Researcher: A methionine on one of the target's helices sits in the middle of this site, touched by both the loops and the framework of a nanobody. The target is an SCP2 domain-containing protein from Alcaligenaceae, possibly just one domain of it.

Its sequence is: MIDIQESLAQLPERFNKKLYFVQHAKRLNTRFLLVSGDASYRIQILEGKVAAVQTGPFIMGEWDFCIRADEDTWQIFWSPAPPPGYHDVMALSKARRMSIQGNIYPFMSNLLYFKELLSTVRHPGATK

The starting nanobody is: QVQLQESGGGVVGPGGSLRLACAFSGRISSNYILAWFRQTPGEERDFVAAIDWSGSRISYGDFVEGRFTITRDNAKNTVNLQMNFLKPEDTADYYCAAVRQDPSFGLDFYWGQGTQVTVSS

This is the structural model for those sequences.
Amino acid sequence: MIDIQESLAQLPERFNKKLYFVQHAKRLNTRFLLVSGDASYRIQILEGKVAAVQTGPFIMGEWDFCIRADEDTWQIFWSPAPPPGYHDVMALSKARRMSIQGNIYPFMSNLLYFKELLSTVRHPGATK
Amino acid sequence: QVQLQESGGGVVGPGGSLRLACAFSGRISSNYILAWFRQTPGEERDFVAAIDWSGSRISYGDFVEGRFTITRDNAKNTVNLQMNFLKPEDTADYYCAAVRQDPSFGLDFYWGQGTQVTVSS
Repeated sequence: MIDIQESLAQLPERFNKKLYFVQHAKRLNTRFLLVSGDASYRIQILEGKVAAVQTGPFIMGEWDFCIRADEDTWQIFWSPAPPPGYHDVMALSKARRMSIQGNIYPFMSNLLYFKELLSTVRHPGATK
Repeated sequence: QVQLQESGGGVVGPGGSLRLACAFSGRISSNYILAWFRQTPGEERDFVAAIDWSGSRISYGDFVEGRFTITRDNAKNTVNLQMNFLKPEDTADYYCAAVRQDPSFGLDFYWGQGTQVTVSS
């Protein structure tokens, strides 16, 4: 089990040094929610970098989209070797274990970026 | 249920052009986005282009750099990708997708079988 809040708080340090992804997303500016059961986290991306990670609850709807699942789903997704179907947000969405709601254009247009961002919550060198 | 069939792939020299077409069957409504993705062996699918039902919201992957144009013809149930100034790095399997955004369930992707584009020197 990982500490989701602590792991997400490390994203600016751990993800922003992945220069290939940052440089290929210079036009990406968005806020999204990551929802784990009753907990929510707002992640702000400015010019391809994680600029802020804030812990909810949030009263105002100031985000473009949300990625929602229960905590058990996120814990399996972030485990070092997720079973088939749990390492891929699209597979989880198709199985109704995860939902992606709101203005999906930032997510869809930058699918590989968000897959790498989310995978960065795993320990460095996680196998998938 | 939506079914998709790509066509128009082939072999072309650098700087050449290809036009991909995707015919879809089944009912497409305003909550569907039509898109193109591409995939090289051993990699995940990467976003190329998307167009919504109205044709007014269009998005391209950064690598496109103005070289590709997505269009849709609702009367013919097709979505097309005009690819100009092709480079060897554009070599990939190109997949058409219908992306349904369901308010209750989020995103579903319905994929075609793919069409190969090869840009060789």

How does the nanobody sit around that methionine?

Modeller: The structures and binding outcomes here are all computational estimates, and none has been measured. Numbering is sequential along each chain, with no antibody scheme. The methionine is the target's M108, and the binder's I33, F47 and V99 rest against it. CDR3 reaches the target's strand at I100 and Q101 and the nearby M90, S93 and R96, while the framework meets the target's L111, L112 and K115. Each candidate is compared with the reference, meaning the best design so far.

Researcher: Take F109L in the binder's CDR3, where the phenylalanine lies against the target's M90.

Modeller: Predicted affinity falls sharply, so F109 stays. The candidate has no reliable pose from which to read contacts. Aromatic rings pair well with methionine, and leucine may be too small to replace that surface.

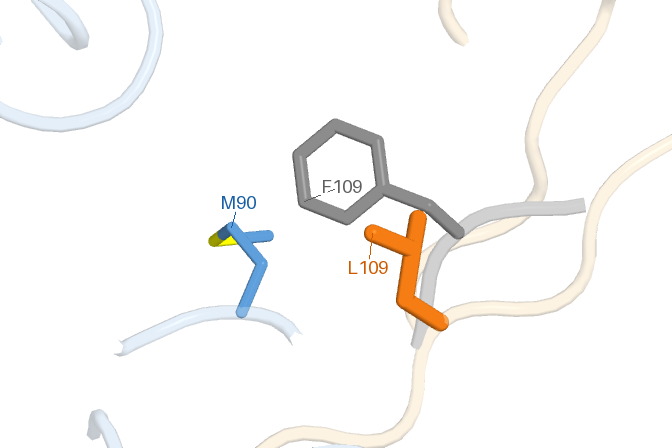
The binder's F109L swap beside the target's M90, with the old side chain gray, the new one orange and target residues blue. Each close-up shows one of several predicted models, with close polar atoms joined by dashes; the text counts only contacts that most of the models share.

Researcher: What about Q101N in CDR3? The binder's glutamine hydrogen-bonds to the backbone of the target's G102 and touches its I104.

Modeller: Predicted affinity is higher, and this becomes the reference. Asparagine keeps both contacts, and the binder's L107 gains a backbone-to-backbone hydrogen bond with the target's I100. The shorter amide may let the loop settle closer to the strand. That apparently outweighs losses elsewhere: the binder's F37 leaves the target's L111, its R57 loses a hydrogen bond to N103, and its S59 leaves Y105.

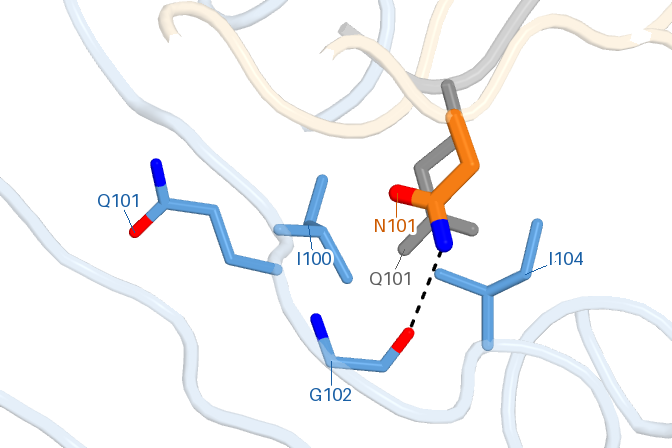
The binder's Q101N swap with the target's I100, Q101, G102 and I104.

Researcher: The binder's D108, also in CDR3, began in a salt bridge with the target's R96 but now only grazes its K94. What does D108Q do?

Modeller: It makes predicted binding much weaker and is dropped. Glutamine merely brushes the target's S93, although the binder's E44 gains packing on K115 and its S59 a hydrogen bond to S109. A negative charge may suit the neighbourhood of the target's K94 and R96, but the direct contacts don't explain so large a loss.

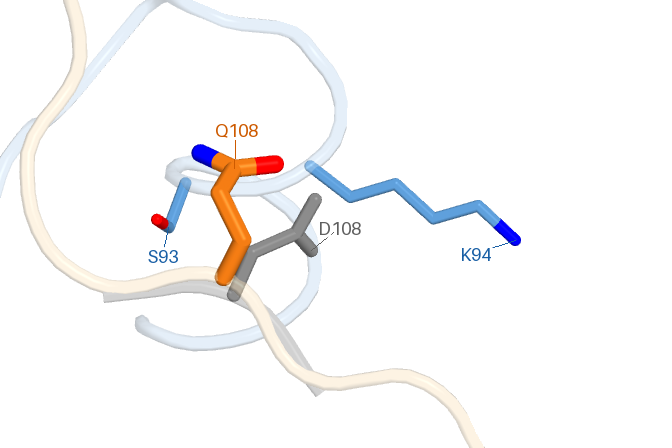
The binder's D108Q swap with the target's S93 and K94.

Researcher: In CDR1, the binder's I33 nestles against the target's I104, Y105 and M108. How does I33L fare?

Modeller: Predicted affinity is far lower, and isoleucine is retained. No dependable pose emerges. The two side chains are equally large and similarly hydrophobic, so the likely issue is shape: isoleucine branches next to the backbone, leucine one carbon farther out.

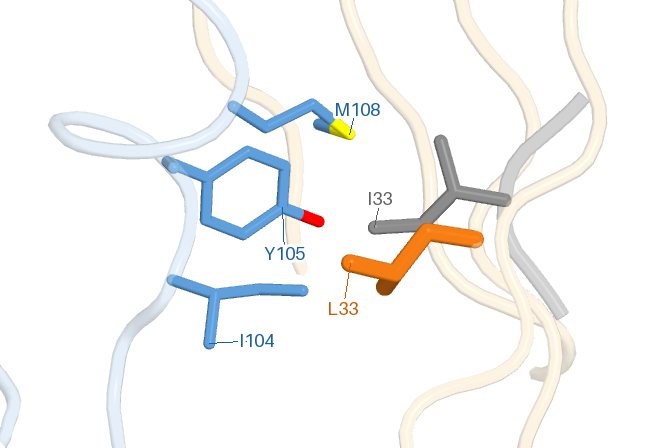
The binder's I33L swap with the target's I104, Y105 and M108.

Researcher: And S104T in the binder's CDR3? That serine hardly reaches the target's Q101.

Modeller: Predicted affinity rises, so T104 joins N101 in the reference. The threonine's backbone hydrogen-bonds to the target's Q101, and the binder's F37 returns to the target's L111. Since the new bond uses the backbone, the added methyl probably helps indirectly, by steadying the loop in a suitable shape.

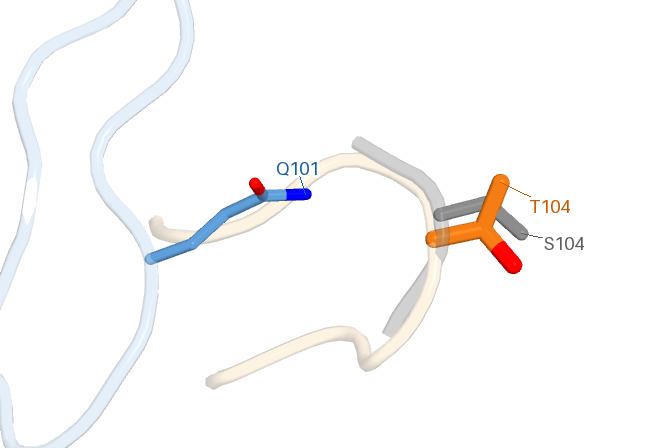
The binder's S104T swap with the target's Q101.

Researcher: Consider L107M in CDR3. The binder's leucine sits among the target's M90, I100, I104 and F107, while its backbone hydrogen-bonds to S93 and to the backbone of I100.

Modeller: Predicted binding is stronger, and M107 is carried forward. Methionine has the same packing partners and the same hydrogen bonds, so the contacts alone don't account for the gain. Its longer, unbranched, flexible chain plausibly fits this hydrophobic pocket more comfortably.

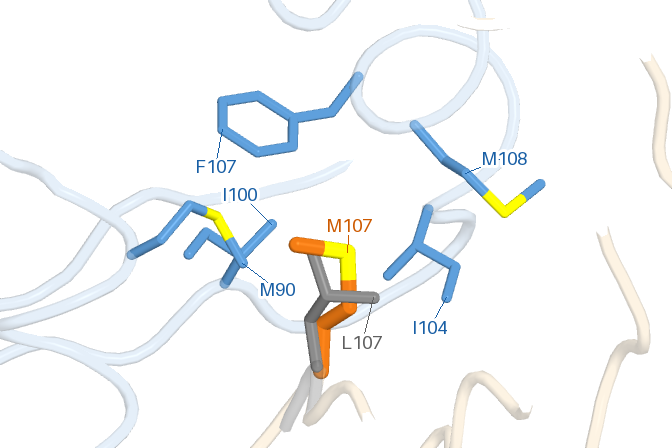
The binder's L107M swap with the target's M90, I100, I104, F107 and M108.

Researcher: The binder's F105, in the same loop, leans on the target's R96. What happens with F105V?

Modeller: Predicted affinity is essentially unchanged, and the reference keeps F105. Valine also rests on R96. An aromatic ring can interact favorably with arginine's charged end, but here a modest nonpolar contact seems to serve about as well.

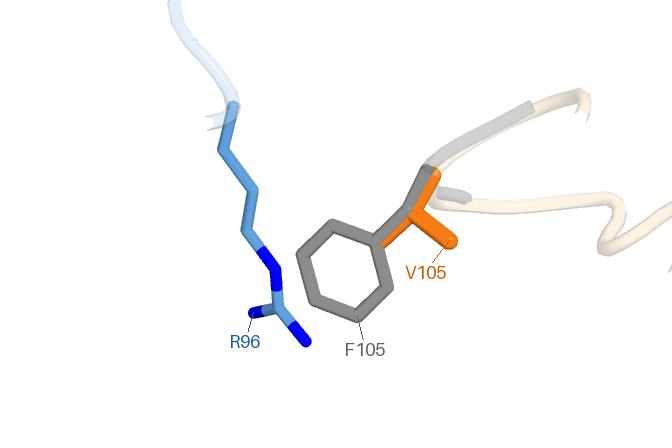
The binder's F105V swap with the target's R96.

Researcher: Its neighbour G106 makes only glancing contact with the target's I100 and Q101. How does G106V compare?

Modeller: Predicted affinity falls a long way, so glycine remains. Valine only skims the target's R96, I100 and Q101, and the binder's F105 comes off R96. The binder's D108 regains its salt bridge to R96 and its S59 touches the target's Y105 again, without making up the loss. The loop may need glycine's backbone freedom, or lack room for a side chain here.

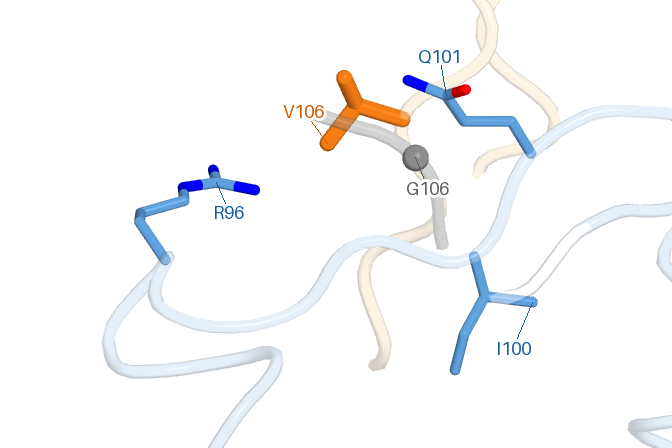
The binder's G106V swap with the target's R96, I100 and Q101.

Researcher: What about V99L, where the binder's CDR3 valine meets the target's M108?

Modeller: Predicted binding is far weaker, and the swap is set aside. The complex can't be placed with confidence, so the reason is a guess. With the binder's I33 and F47 also gathered around that methionine, there may be no space for a longer side chain.

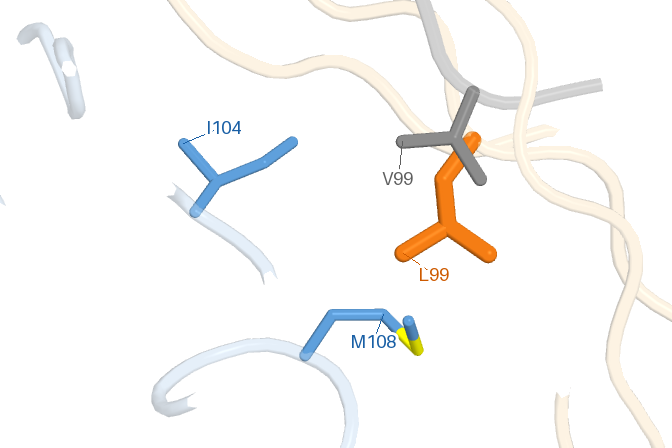
The binder's V99L swap with the target's I104 and M108.

Researcher: The binder's N101 hydrogen-bonds to the backbone of the target's G102 and lies against its I104. What comes of N101K?

Modeller: Much lower predicted affinity, which leaves N101 in place. Lysine still touches I104 but loses the bond to G102, while the binder's D108 forms the salt bridge with the target's R96. A long, charged side chain is probably a poor substitute for a short amide reaching nearby backbone.

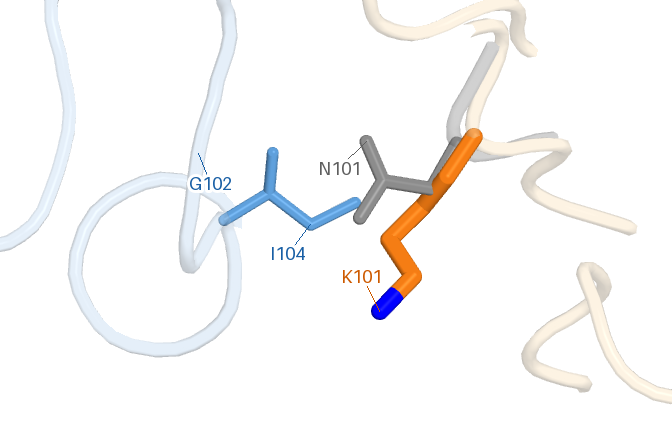
The binder's N101K swap with the target's G102 and I104.

Researcher: Take M107V. The binder's methionine contacts the target's M90, I100, I104 and F107, with backbone hydrogen bonds to S93 and I100.

Modeller: Predicted affinity falls steeply, and the reference holds. Valine preserves the backbone bonds and the packing on I100 and I104, but no longer reaches M90 or F107. The binder's N101 also slips off the target's I104, and the salt bridge from its D108 to R96 appears again. Leucine and methionine both span the pocket, so valine is probably too short.

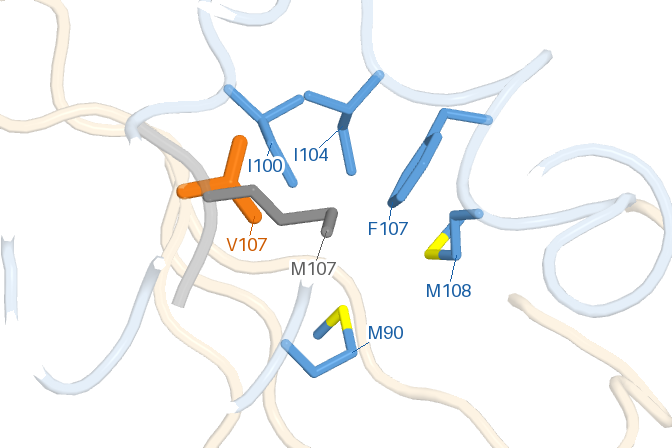
The binder's M107V swap with the target's M90, I100, I104, F107 and M108.

Researcher: How about D108G, given that the binder's aspartate just brushes the target's K94?

Modeller: Predicted binding is weaker, so D108 stays. Glycine makes no consistent contact with the target. Both it and glutamine remove the negative charge, which fits a role in longer-range attraction, though aspartate could also be supporting the loop's shape. The contacts don't show why glutamine costs more.

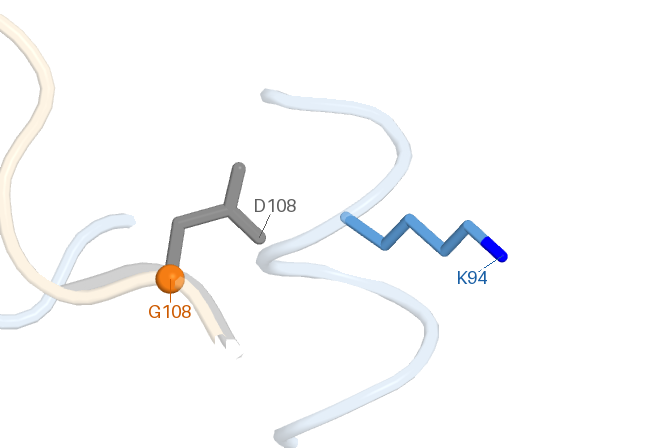
The binder's D108G swap with the target's K94.

Researcher: In CDR2, the binder's D52 is only lightly in touch with the target's Y105. What does D52W give?

Modeller: Predicted affinity is much lower, and the candidate is discarded. It yields no trustworthy pose. Tryptophan can stack with tyrosine, but here its bulk may crowd the interface or disturb CDR2. A light contact need not mean spare room.

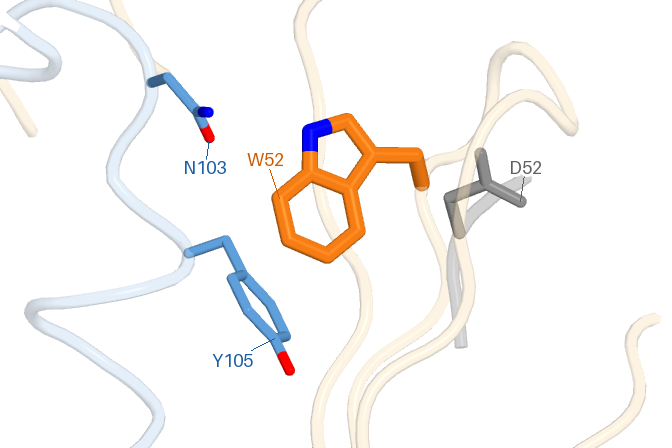
The binder's D52W swap with the target's N103 and Y105.

Researcher: N101Q restores the binder's original glutamine, replacing the asparagine that bonds to the target's G102 backbone and touches I104. How does it do alongside T104 and M107?

Modeller: Predicted affinity falls, so asparagine is kept. Glutamine touches I104 but now misses the G102 bond it made in the starting design. The binder's R57 recovers its hydrogen bond to the target's N103, and its S59 its packing on Y105. Asparagine is favored over glutamine in both settings, and over lysine, which suggests that a short reach suits this spot.

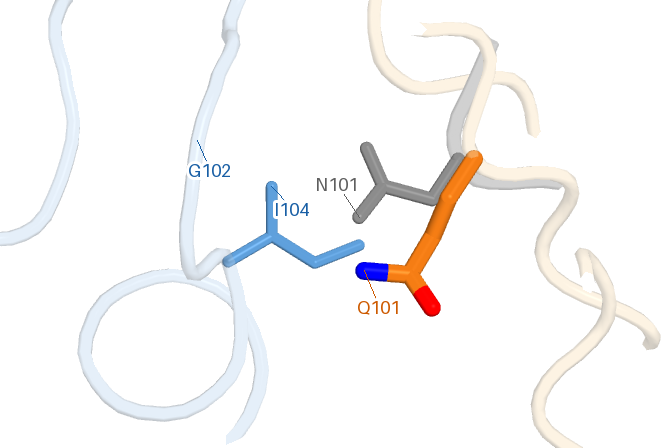
The binder's N101Q swap with the target's G102 and I104.

Researcher: And G106F, at the binder's glycine that skirts the target's I100 and Q101?

Modeller: Predicted binding is a great deal weaker, and G106 stays. The new ring lies on the target's R96, while the binder's F105 loses that contact. The binder's M107 loses its backbone bond to I100 and its F37 leaves L111, although its D52 and R57 gain hydrogen bonds to the target's Y105 that involve backbone. As with valine, adding a side chain seems to rearrange the loop unfavorably.

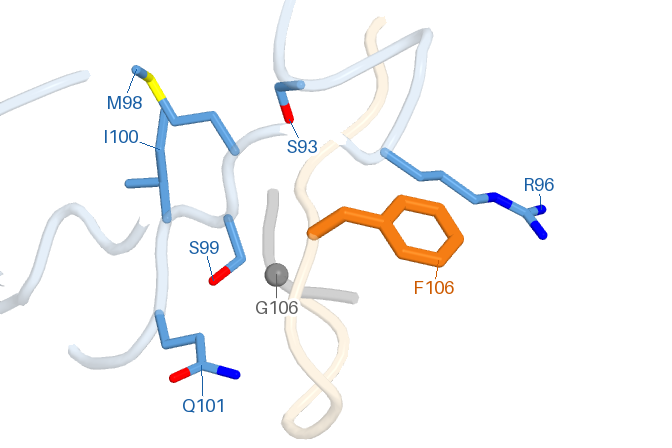
The binder's G106F swap with the target's S93, R96, M98, S99, I100 and Q101.

Researcher: What does I33L do now that the reference includes T104 and M107? The binder's isoleucine still touches the target's I104, Y105 and M108.

Modeller: Predicted affinity is lower, though by less than before, and I33 remains. This time there is a readable pose, in which leucine keeps Y105 and M108 but loses I104. That supports the idea that isoleucine's branching fits this patch better.

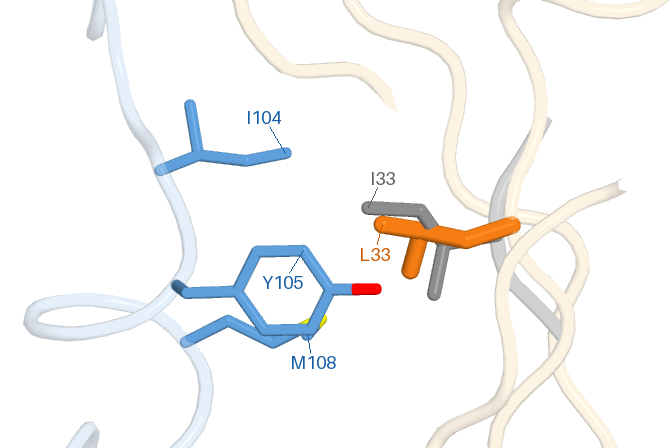
The binder's I33L swap with the target's I104, Y105 and M108.

Researcher: Which design comes out best overall?

Modeller: The one carrying Q101N+S104T+L107M, all in CDR3. Its predicted binding is much stronger than the starting design's, and its interface is modelled with confidence.

Its sequence is: QVQLQESGGGVVGPGGSLRLACAFSGRISSNYILAWFRQTPGEERDFVAAIDWSGSRISYGDFVEGRFTITRDNAKNTVNLQMNFLKPEDTADYYCAAVRNDPTFGMDFYWGQGTQVTVSS

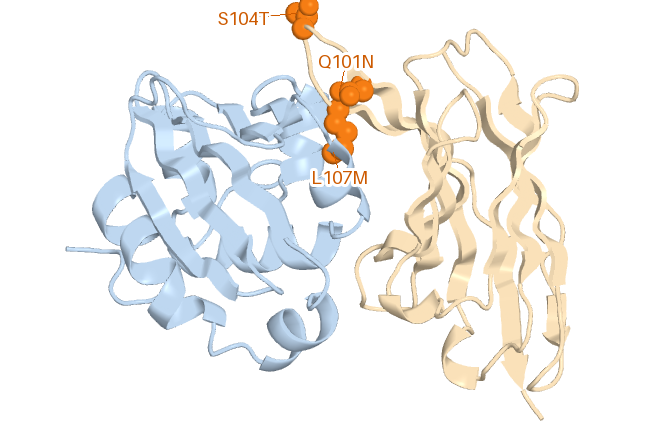
The whole final complex, with the target pale blue, the binder pale orange and the side chains that differ from the start as orange spheres.

Researcher: So what does this target want from a binder?

Modeller: The predictions favor closely fitted hydrophobic side chains. In the binder, that means I33 and V99 against the target's M108, an aromatic F109 on its M90, and a long, flexible M107 in the pocket formed by its M90, I100, I104 and F107. The binder's F37, D46, F47 and E44 extend the interface along the target's helix, though their importance is untested.

Beside the target's strand, the predictions favor a short amide at binder position 101, threonine at 104 and glycine at 106, with backbone hydrogen bonds to the target's I100, Q101 and G102. Aspartate is preferred at binder position 108, while 105 accepts phenylalanine or valine. They disfavor leucine at binder positions 33, 99 and 109, valine at 107, longer side chains at 101, and added bulk at 52 or 106, even when a swap brings new contacts elsewhere.